# Substitutions in a nanobody designed against Halalkalicoccus ferredoxin-1

The target was ferredoxin-1 from Halalkalicoccus, a member of a family of small iron-sulfur electron carriers. The site comprised acidic helical segments, neighbouring strands and loops, and the C-terminal tail.

Target sequence: MTHEITLEWPDDREETFSAEENETVLEAAARAGIRLPYDCRSGTCAECVGQVLKGSIEHRRMPRALEESDRTEGYALLCIAVPREDCRIRTGSRLTAELGSSPWG

Starting nanobody sequence: EVQLVESGGGLVQPGGSLRLSCAASGFTYTIYYDSWVRQAPGKGLEWIGRIRSGGGTSYNPSLKSLVTISRDNSKNTLYLQMNSLRAEDTATYYCARVDILSYDYSPDSAIWGQGTTVTVSS

This is the structural model for those sequences.
């Protein structure tokens, strides 16, 4: 079963690609030639964070870099997030500033 | 026209508690966050914490045990609850709103309130 993923970028670009069954968003994007930010790929950092606007995902392992309220607001670690529906996801390296850090540093 | 208005400041005794309010009007932002920031007399700005439009909070670690940020969406108002107040908490307290979808998170891009003054004194 495949799912259609639409990424929204800060510059208003959209990119669409398919995720195969049990593929993470990061893995599917890479297969489609689309670069997403990441670092650890284990869920312990937030470099791969996106916000799911439509659809649903399941994290392959504990997303330690996210608080429960972050997950409730649709934030997901795309390096360990497996789509369960067609998804629309807001992404980009700037999203980490929306989580726990001060807007002033 | 967008506006944030702080209220609830005043004189409070050491050890006391106070809840500040920040009423928002005129905004059309859908994904945003609000910060509380304070400035003690003769000092620079100190970030207290923030609340995202969906309710998630983040705090300055040095103040986390003393403050709680909340929002009442039905009143378009955010709150700063402060407990166990000390003389060093004397400051002007500001709220500021950032449009997350602008992707410009600098203080200069935020909409600021006028501030409300809290004095902690015997």
């Amino acid at each position: 079963m495949t799912h259609e993923i639409t990424l929204e970028w800060p510059d208003d670009r959209e990119e669409t690609f398919s995720a195969e069954e049990n593929e993470t968003v990061l893995e599917a994007a890479a297969r489609a030639g689309i670069r997403l930010p990441y670092d650890c790929r284990s869920g312990t950092c937030a470099e791969c964070v996106g916000q799911v606007l439509k659809g649903s995902i399941e994290h392959r392992r504990m997303p330690r870099a996210l608080e429960e309220s972050d997950r409730t607001e649709g934030y997901a670690l795309l390096c360990i997030a497996v789509p369960r529906e067609d998804c629309r996801i807001r992404t980009g390296s700037r999203l980490t500033a929306e989580l726990g850090s001060s807007p002033w540093g | 026209e967008v506006q944030l208005v702080e209220s609830g400041g005043g004189l409070v005794q050491p050890g006391g508690s106070l809840r500040l309010s920040c009423a928002a009007s005129g905004f059309t932002y859908t994904i945003y966050y609000d910060s509380w920031v304070r400035q003690a007399p003769g000092k620079g700005l100190e970030w207290i914490g923030r609340i995202r439009s969906g309710g998630g909070t983040s705090y300055n670690p040095s103040l986390k045990s003393l403050v709680t940020i909340s929002r009442d969406n039905s009143k378009n108002t955010l709150y700063l609850q402060m407990n166990s107040l000390r003389a060093e908490d004397t400051a002007t307290y500001y709220c500021a709103r950032v449009d997350i979808l602008s992707y410009d998170y600098s203080p200069d891009s935020a909409i600021w309130g006028q501030g409300t003054t809290v004095t902690v004194s015997s």

Residues are numbered sequentially along each chain, not by an antibody scheme. In the starting design, the binder's CDR2 loop met target Asp70 and Glu73, while CDR3 lay against the target helix bearing Arg94 and Glu98. CDR1, CDR3 and framework residues surrounded Pro103 and Trp104 of the target's tail.

All structures, and all verdicts on whether binding rose, fell or held steady, came from computation rather than measurement. Each trial modified the parent, meaning the best design so far, and was compared with it.

## Trial 1: Y105I

Isoleucine replaced binder Tyr105, which lay against target Ala97 and Glu98 and hydrogen-bonded to the latter. Predicted binding was reduced, and the parent was kept. The variant could not be placed reliably, possibly because isoleucine offers neither a flat ring nor a hydroxyl.

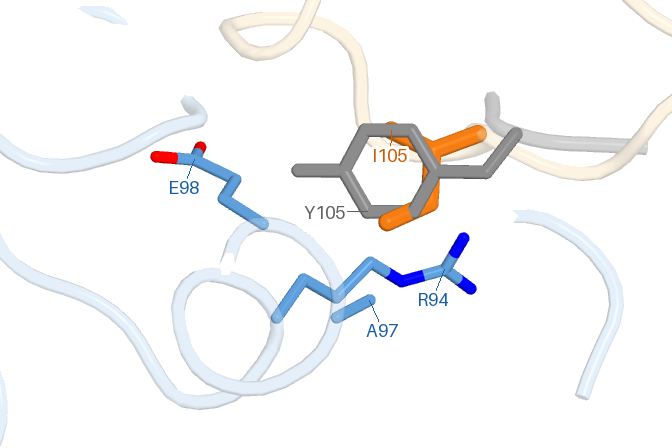
Y105I is shown with the old side chain in gray, the new one in orange, and target Arg94, Ala97 and Glu98 in blue. The close-ups each come from a single predicted structure, whose polar contacts are dashed; the discussion ignores those that don't recur across predictions.

## Trial 2: S35R+I100P

Binder Ser35, which touched target Trp104, became arginine, and binder Ile100, which touched target Glu98, became proline. The pair was predicted to impair binding and gave no dependable complex. Arginine may have crowded the tryptophan, or proline may have distorted CDR3, but their effects were not separated.

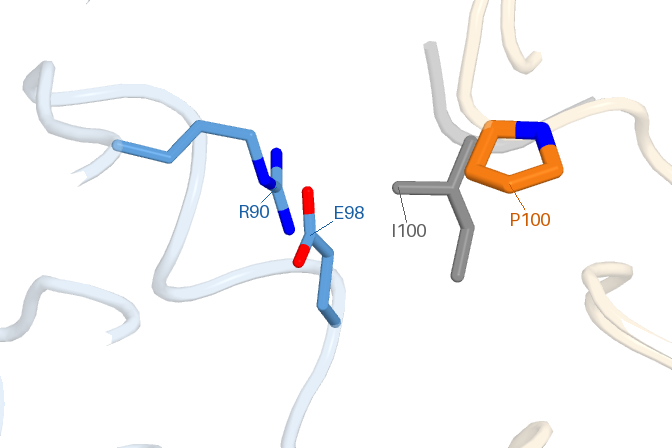
I100P is overlaid on the parent's pose beside target Arg90 and Glu98.

## Trial 3: R52H

Histidine replaced binder Arg52, which formed a salt bridge with target Asp70, rested against Glu73 and hydrogen-bonded to the Glu98 backbone. The substitution was expected to hurt binding. No trustworthy pose emerged, but a shorter, mostly neutral side chain was probably a poorer partner for this acidic patch.

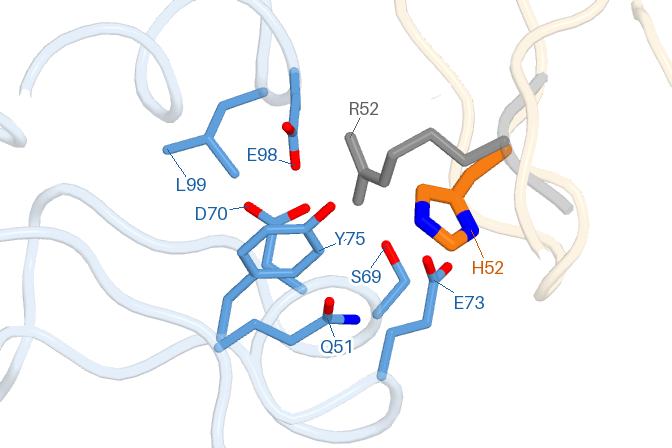
R52H is overlaid on the parent's pose among target residues including Asp70, Glu73 and Glu98.

## Trial 4: Y33W

In CDR1, binder Tyr33, which contacted target Pro103, became tryptophan. Predicted binding was greatly improved, and the variant became the parent.

Trp33 reached target Glu98 as well as Pro103. Elsewhere, binder Trp47 gained contact with target Gly105, and hydrogen bonds appeared from binder Arg52 to target Ser69 and from binder Tyr105 to the target Arg94 backbone. The larger indole ring probably spanned the space between the target's helix and tail, helping neighbouring residues settle.

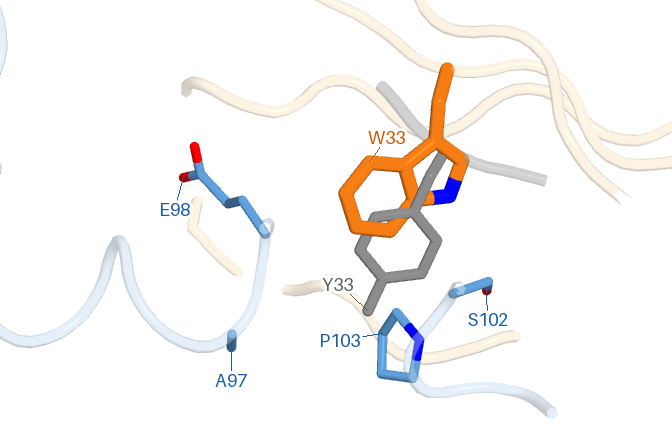
Y33W is shown with target Ala97, Glu98, Ser102 and Pro103.

## Trial 5: W33H+R50Q

Histidine replaced binder Trp33, which touched target Glu98 and Pro103. Glutamine replaced binder Arg50, which hydrogen-bonded to the target backbone at Glu98 and Gly100 and touched Ser102. Together they reduced predicted binding.

His33 retained only target Glu98, Gln50 retained only the bond to target Gly100, and binder Tyr105 lost its bond to the target Arg94 backbone. Both new side chains were smaller, so lost reach at either position could account for the result.

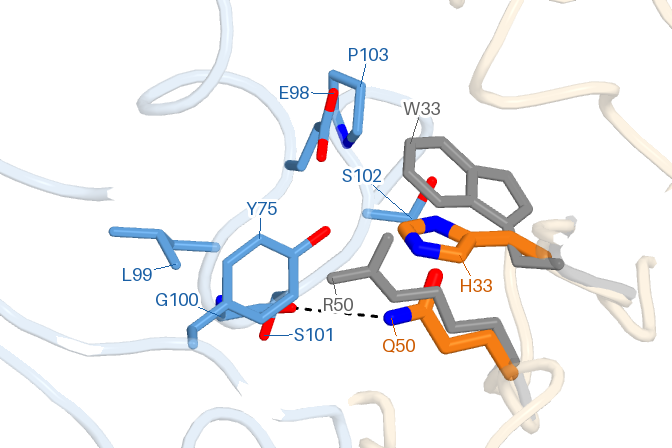
W33H+R50Q is shown with target Tyr75 and the stretch from Glu98 to Pro103.

## Trial 6: T57S+S58K

Binder Thr57, which only grazed target Ser69, became serine, and binder Ser58, which hydrogen-bonded to the target Gly100 backbone, became lysine. The pair was predicted to improve binding, and both were carried forward.

Ser57 made no stable contact, whereas Lys58 formed a salt bridge with target Glu67 and lay along Gly100 and Ser101. Binder Arg52 gained a salt bridge with target Glu73 and contact with Tyr75, but lost its bond to Ser69. Binder Arg50 exchanged contact with target Ser102 for a bond to the Leu99 backbone, and binder Gly54 lost a backbone bond to target Glu73. Added positive charge plausibly suited the acidic surface, although this trial isolated neither substitution.

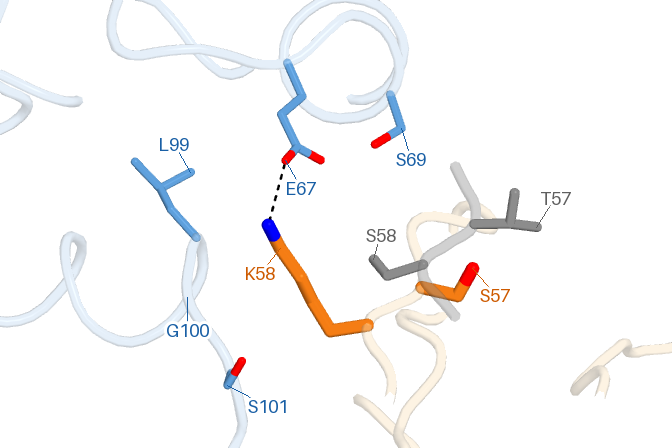
T57S+S58K is shown with target Glu67, Ser69, Leu99, Gly100 and Ser101.

## Trial 7: I100L

Binder Ile100, resting against target Glu98, was changed to leucine. Predicted binding was improved, making this variant the parent. Leu100 kept the same contact, and binder Tyr103 additionally touched target Leu95. Moving the side-chain branch away from the backbone may have let CDR3 fit the helix more closely.

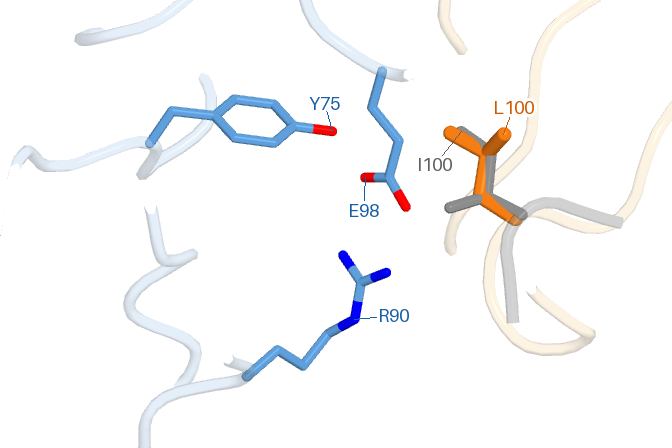
I100L is shown with target Tyr75, Arg90 and Glu98.

## Trial 8: L100T+Y105N

Threonine replaced binder Leu100, next to target Glu98, and asparagine replaced binder Tyr105. That tyrosine lay across target Arg94, Ala97 and Glu98, with hydrogen bonds to Glu98, to the Arg94 backbone and, through its own backbone, to target Trp104. Predicted binding was sharply reduced. The complex could not be modelled with confidence; the smaller polar residues probably covered the helix poorly, though their separate shares were unknown.

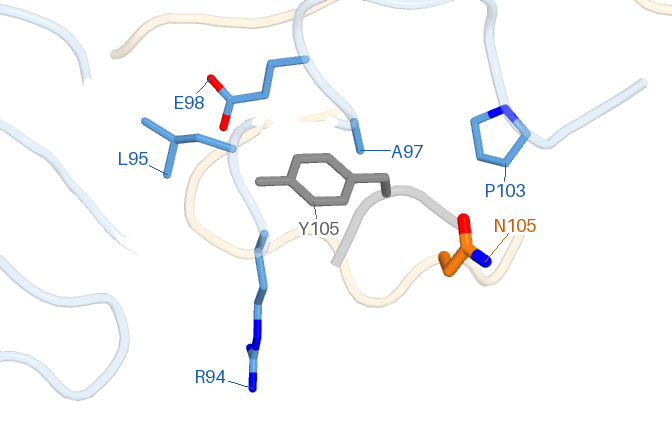
Y105N is overlaid on the parent's pose near target Arg94, Ala97 and Glu98.

## Trial 9: G56S+A96G

Binder Gly56, whose backbone hydrogen-bonded to target Glu73, became serine, and binder Ala96, which touched target Trp104, became glycine. The combination was expected to hurt binding severely.

Ser56 kept the backbone bond and added a bond to target Ser69. However, Gly96 made no lasting contact, and binder Ser35 and Val98 also lost target Trp104, while binder Pro107 gained target Pro103. Looser packing around the tryptophan may have outweighed the gains, but a cost from replacing Gly56 could not be excluded.

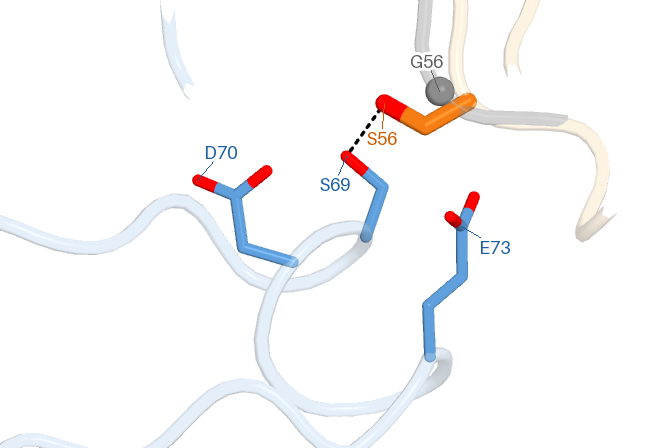
G56S is shown with target Ser69, Asp70 and Glu73.

## Trial 10: R52L

Leucine replaced binder Arg52, which by now formed salt bridges with target Asp70 and Glu73, touched Tyr75 and bonded to the Glu98 backbone. A large reduction in predicted binding followed.

Leu52 still touched target Glu73 and Tyr75 but made none of the polar interactions. Among other shifts, binder Lys58 moved its salt bridge from target Glu67 to Asp70. Taken with R52H, this suggested that the position needed arginine's charge and reach as well as its packing.

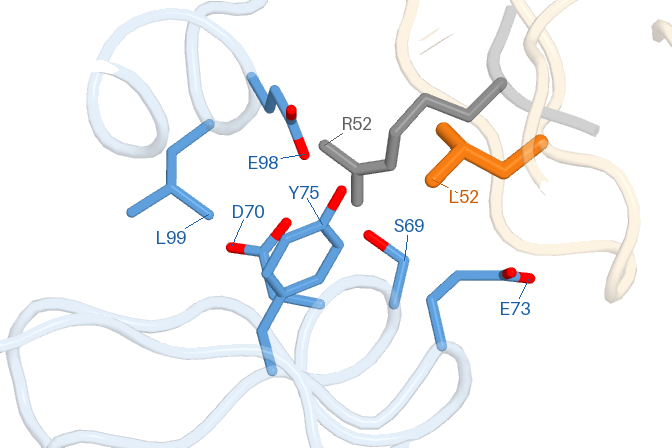
R52L is shown among target residues including Asp70, Glu73, Tyr75 and Glu98.

## Trial 11: Y105V

Binder Tyr105, spanning target Arg94, Ala97 and Glu98, was changed to valine. This was predicted to impair binding greatly, and the variant's position on the target was uncertain. Like isoleucine, valine presumably could not reproduce the ring's broad surface or the hydroxyl's hydrogen bonding.

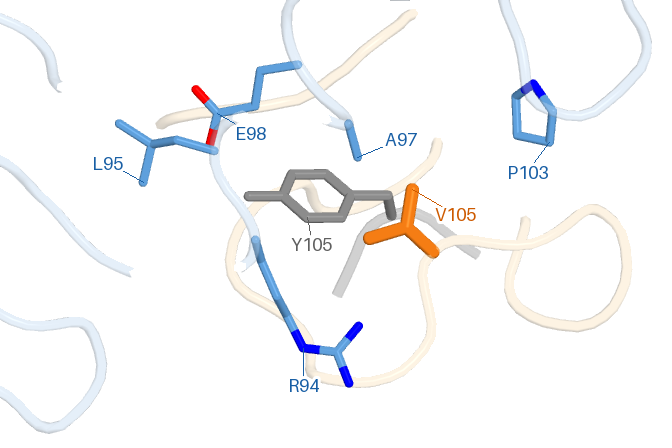
Y105V is shown with target Arg94, Leu95, Ala97, Glu98 and Pro103.

## Trial 12: L100K

Lysine replaced binder Leu100, which contacted target Glu98. Predicted binding was strongly reduced. Lys100 formed a salt bridge with target Asp12 but left Glu98. Among other changes, binder Arg50 lost its bond to the target Glu98 backbone, and binder Val98 lost target Trp104. The new charge pair apparently did not repay the loss of packing against the helix.

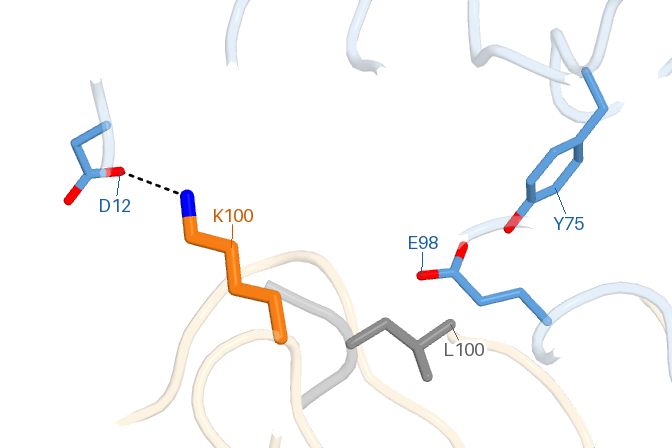
L100K is shown with target Asp12, Tyr75 and Glu98.

## Trial 13: A96V

Binder Ala96, in contact with target Trp104, was enlarged to valine. The change was expected to hurt binding. Val96 still touched the tryptophan, but binder Ser35 and Val98 no longer did, and binder Arg50 lost its bond to the target Glu98 backbone. The extra bulk probably nudged the tryptophan away from its other partners.

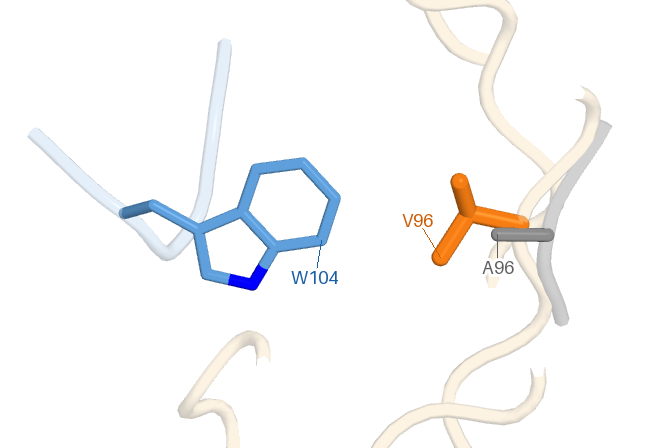
A96V is shown beside target Trp104.

## Trial 14: K58M

Methionine replaced binder Lys58, which paired with target Glu67 and lay along Gly100 and Ser101. Predicted binding was reduced. Met58 preserved the packing without the salt bridge, and no other contacts changed. Because the two side chains are similar in size, the comparison pointed to a contribution from lysine's charge.

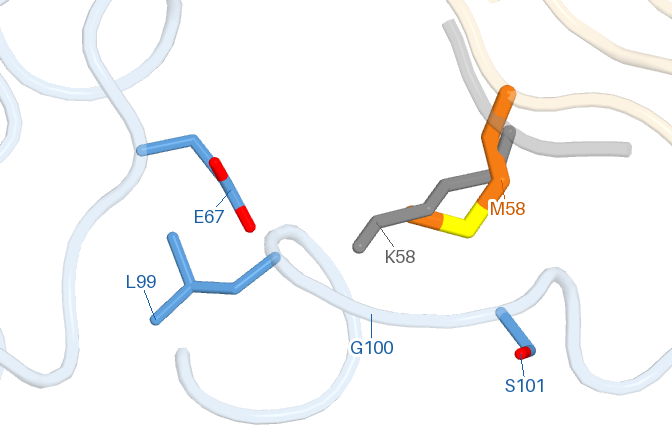
K58M is shown with target Glu67, Leu99, Gly100 and Ser101.

## Trial 15: Y105G

Glycine took the place of binder Tyr105, which covered target Arg94, Ala97 and Glu98. The substitution was predicted to impair binding severely. No reliable complex was obtained, consistent with the tyrosine side chain anchoring CDR3, although added backbone flexibility may also have mattered.

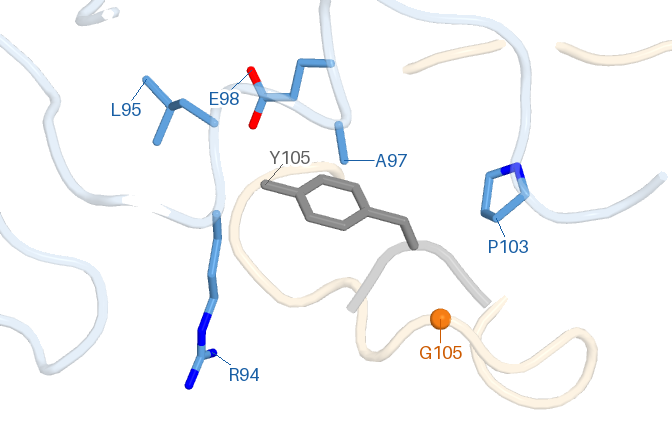
Y105G is overlaid on the parent's pose near target Arg94, Ala97 and Glu98.

## Trial 16: Y105F+P107M

Binder Tyr105, hydrogen-bonded to target Arg94, Glu98 and Trp104, became phenylalanine, and binder Pro107, which touched target Trp104, became methionine. Predicted binding was greatly reduced.

Phe105 touched only target Ala97, while Met107 stayed against the tryptophan. Binder Arg50 lost its bond to the target Glu98 backbone, and binder Tyr103 lost its packing against target Arg90. The missing hydroxyl was a plausible cause, but removing proline's restraint on the loop could also have contributed.

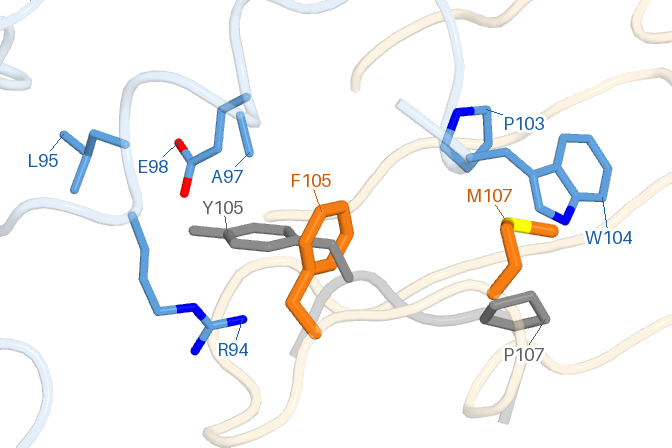
Y105F+P107M is shown among target residues including Arg94, Ala97, Glu98 and Trp104.

## Trial 17: G54Q

Binder Gly54, in marginal contact with target Glu73, became glutamine. This was expected to hurt binding greatly. Gln54 rested against the glutamate and no interactions were lost, so the contacts did not explain the result. The CDR2 turn may require a backbone shape that glycine adopts more easily.

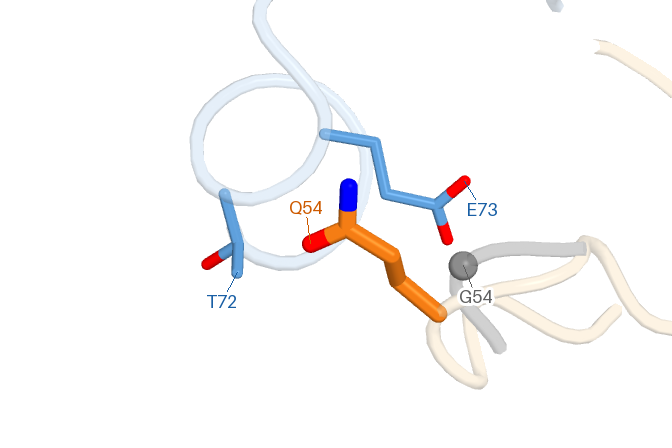
G54Q is shown with target Thr72 and Glu73.

## Trial 18: V98I

Isoleucine replaced binder Val98, which lay against target Trp104. Predicted binding was reduced. Ile98 only brushed target Pro103 and Trp104, and the tryptophan lost both its contact with binder Ala96 and its bond to the binder Tyr105 backbone. As with A96V, a larger side chain seemed to disturb a closely fitted pocket.

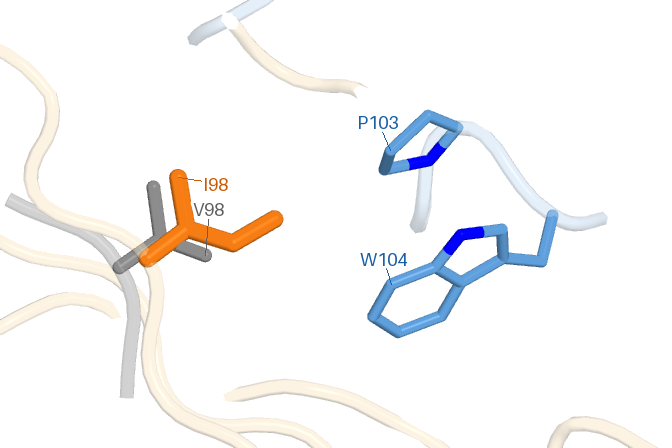
V98I is shown with target Pro103 and Trp104.

## The resulting design: Y33W+T57S+S58K+I100L

The best design was the variant from trial 7. Its predicted binding was greatly improved over the start, and its interface was modelled with confidence.

Final nanobody sequence: EVQLVESGGGLVQPGGSLRLSCAASGFTYTIYWDSWVRQAPGKGLEWIGRIRSGGGSKYNPSLKSLVTISRDNSKNTLYLQMNSLRAEDTATYYCARVDLLSYDYSPDSAIWGQGTTVTVSS

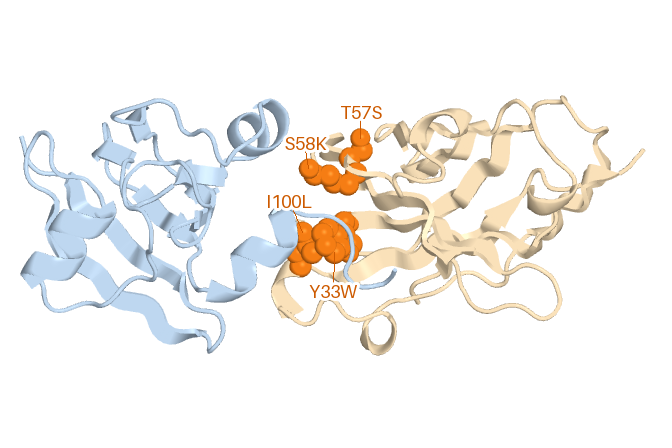
The final complex is shown with the target in pale blue, the binder in pale orange, and the side chains that differ from the start as orange spheres.

## What the predictions favored

The predictions favored a snug pocket for target Trp104, lined by binder Ser35, Val37, Trp47, Ala96, Val98, Pro107, Ala110 and Trp112. Around target Glu98, they favored a large aromatic at binder position 33, with tryptophan linking helix and tail, together with leucine at 100 and tyrosine at 105. Every variant lacking that tyrosine had reduced predicted binding. Binder Tyr103 extended the interface to target Pro10 and Arg90 but was never varied.

Opposite target Glu67, Asp70 and Glu73, long positive side chains were preferred, namely binder Arg52 and Lys58, while binder Arg50 held the target backbone from Glu98 to Gly100. The predictions argued against removing the charges at binder positions 52 and 58, placing lysine at 100, enlarging Ala96 or Val98, or exchanging Gly54 for a bulky residue such as glutamine. A new salt bridge or hydrogen bond did not improve predicted binding when the packing around target Trp104 loosened with it.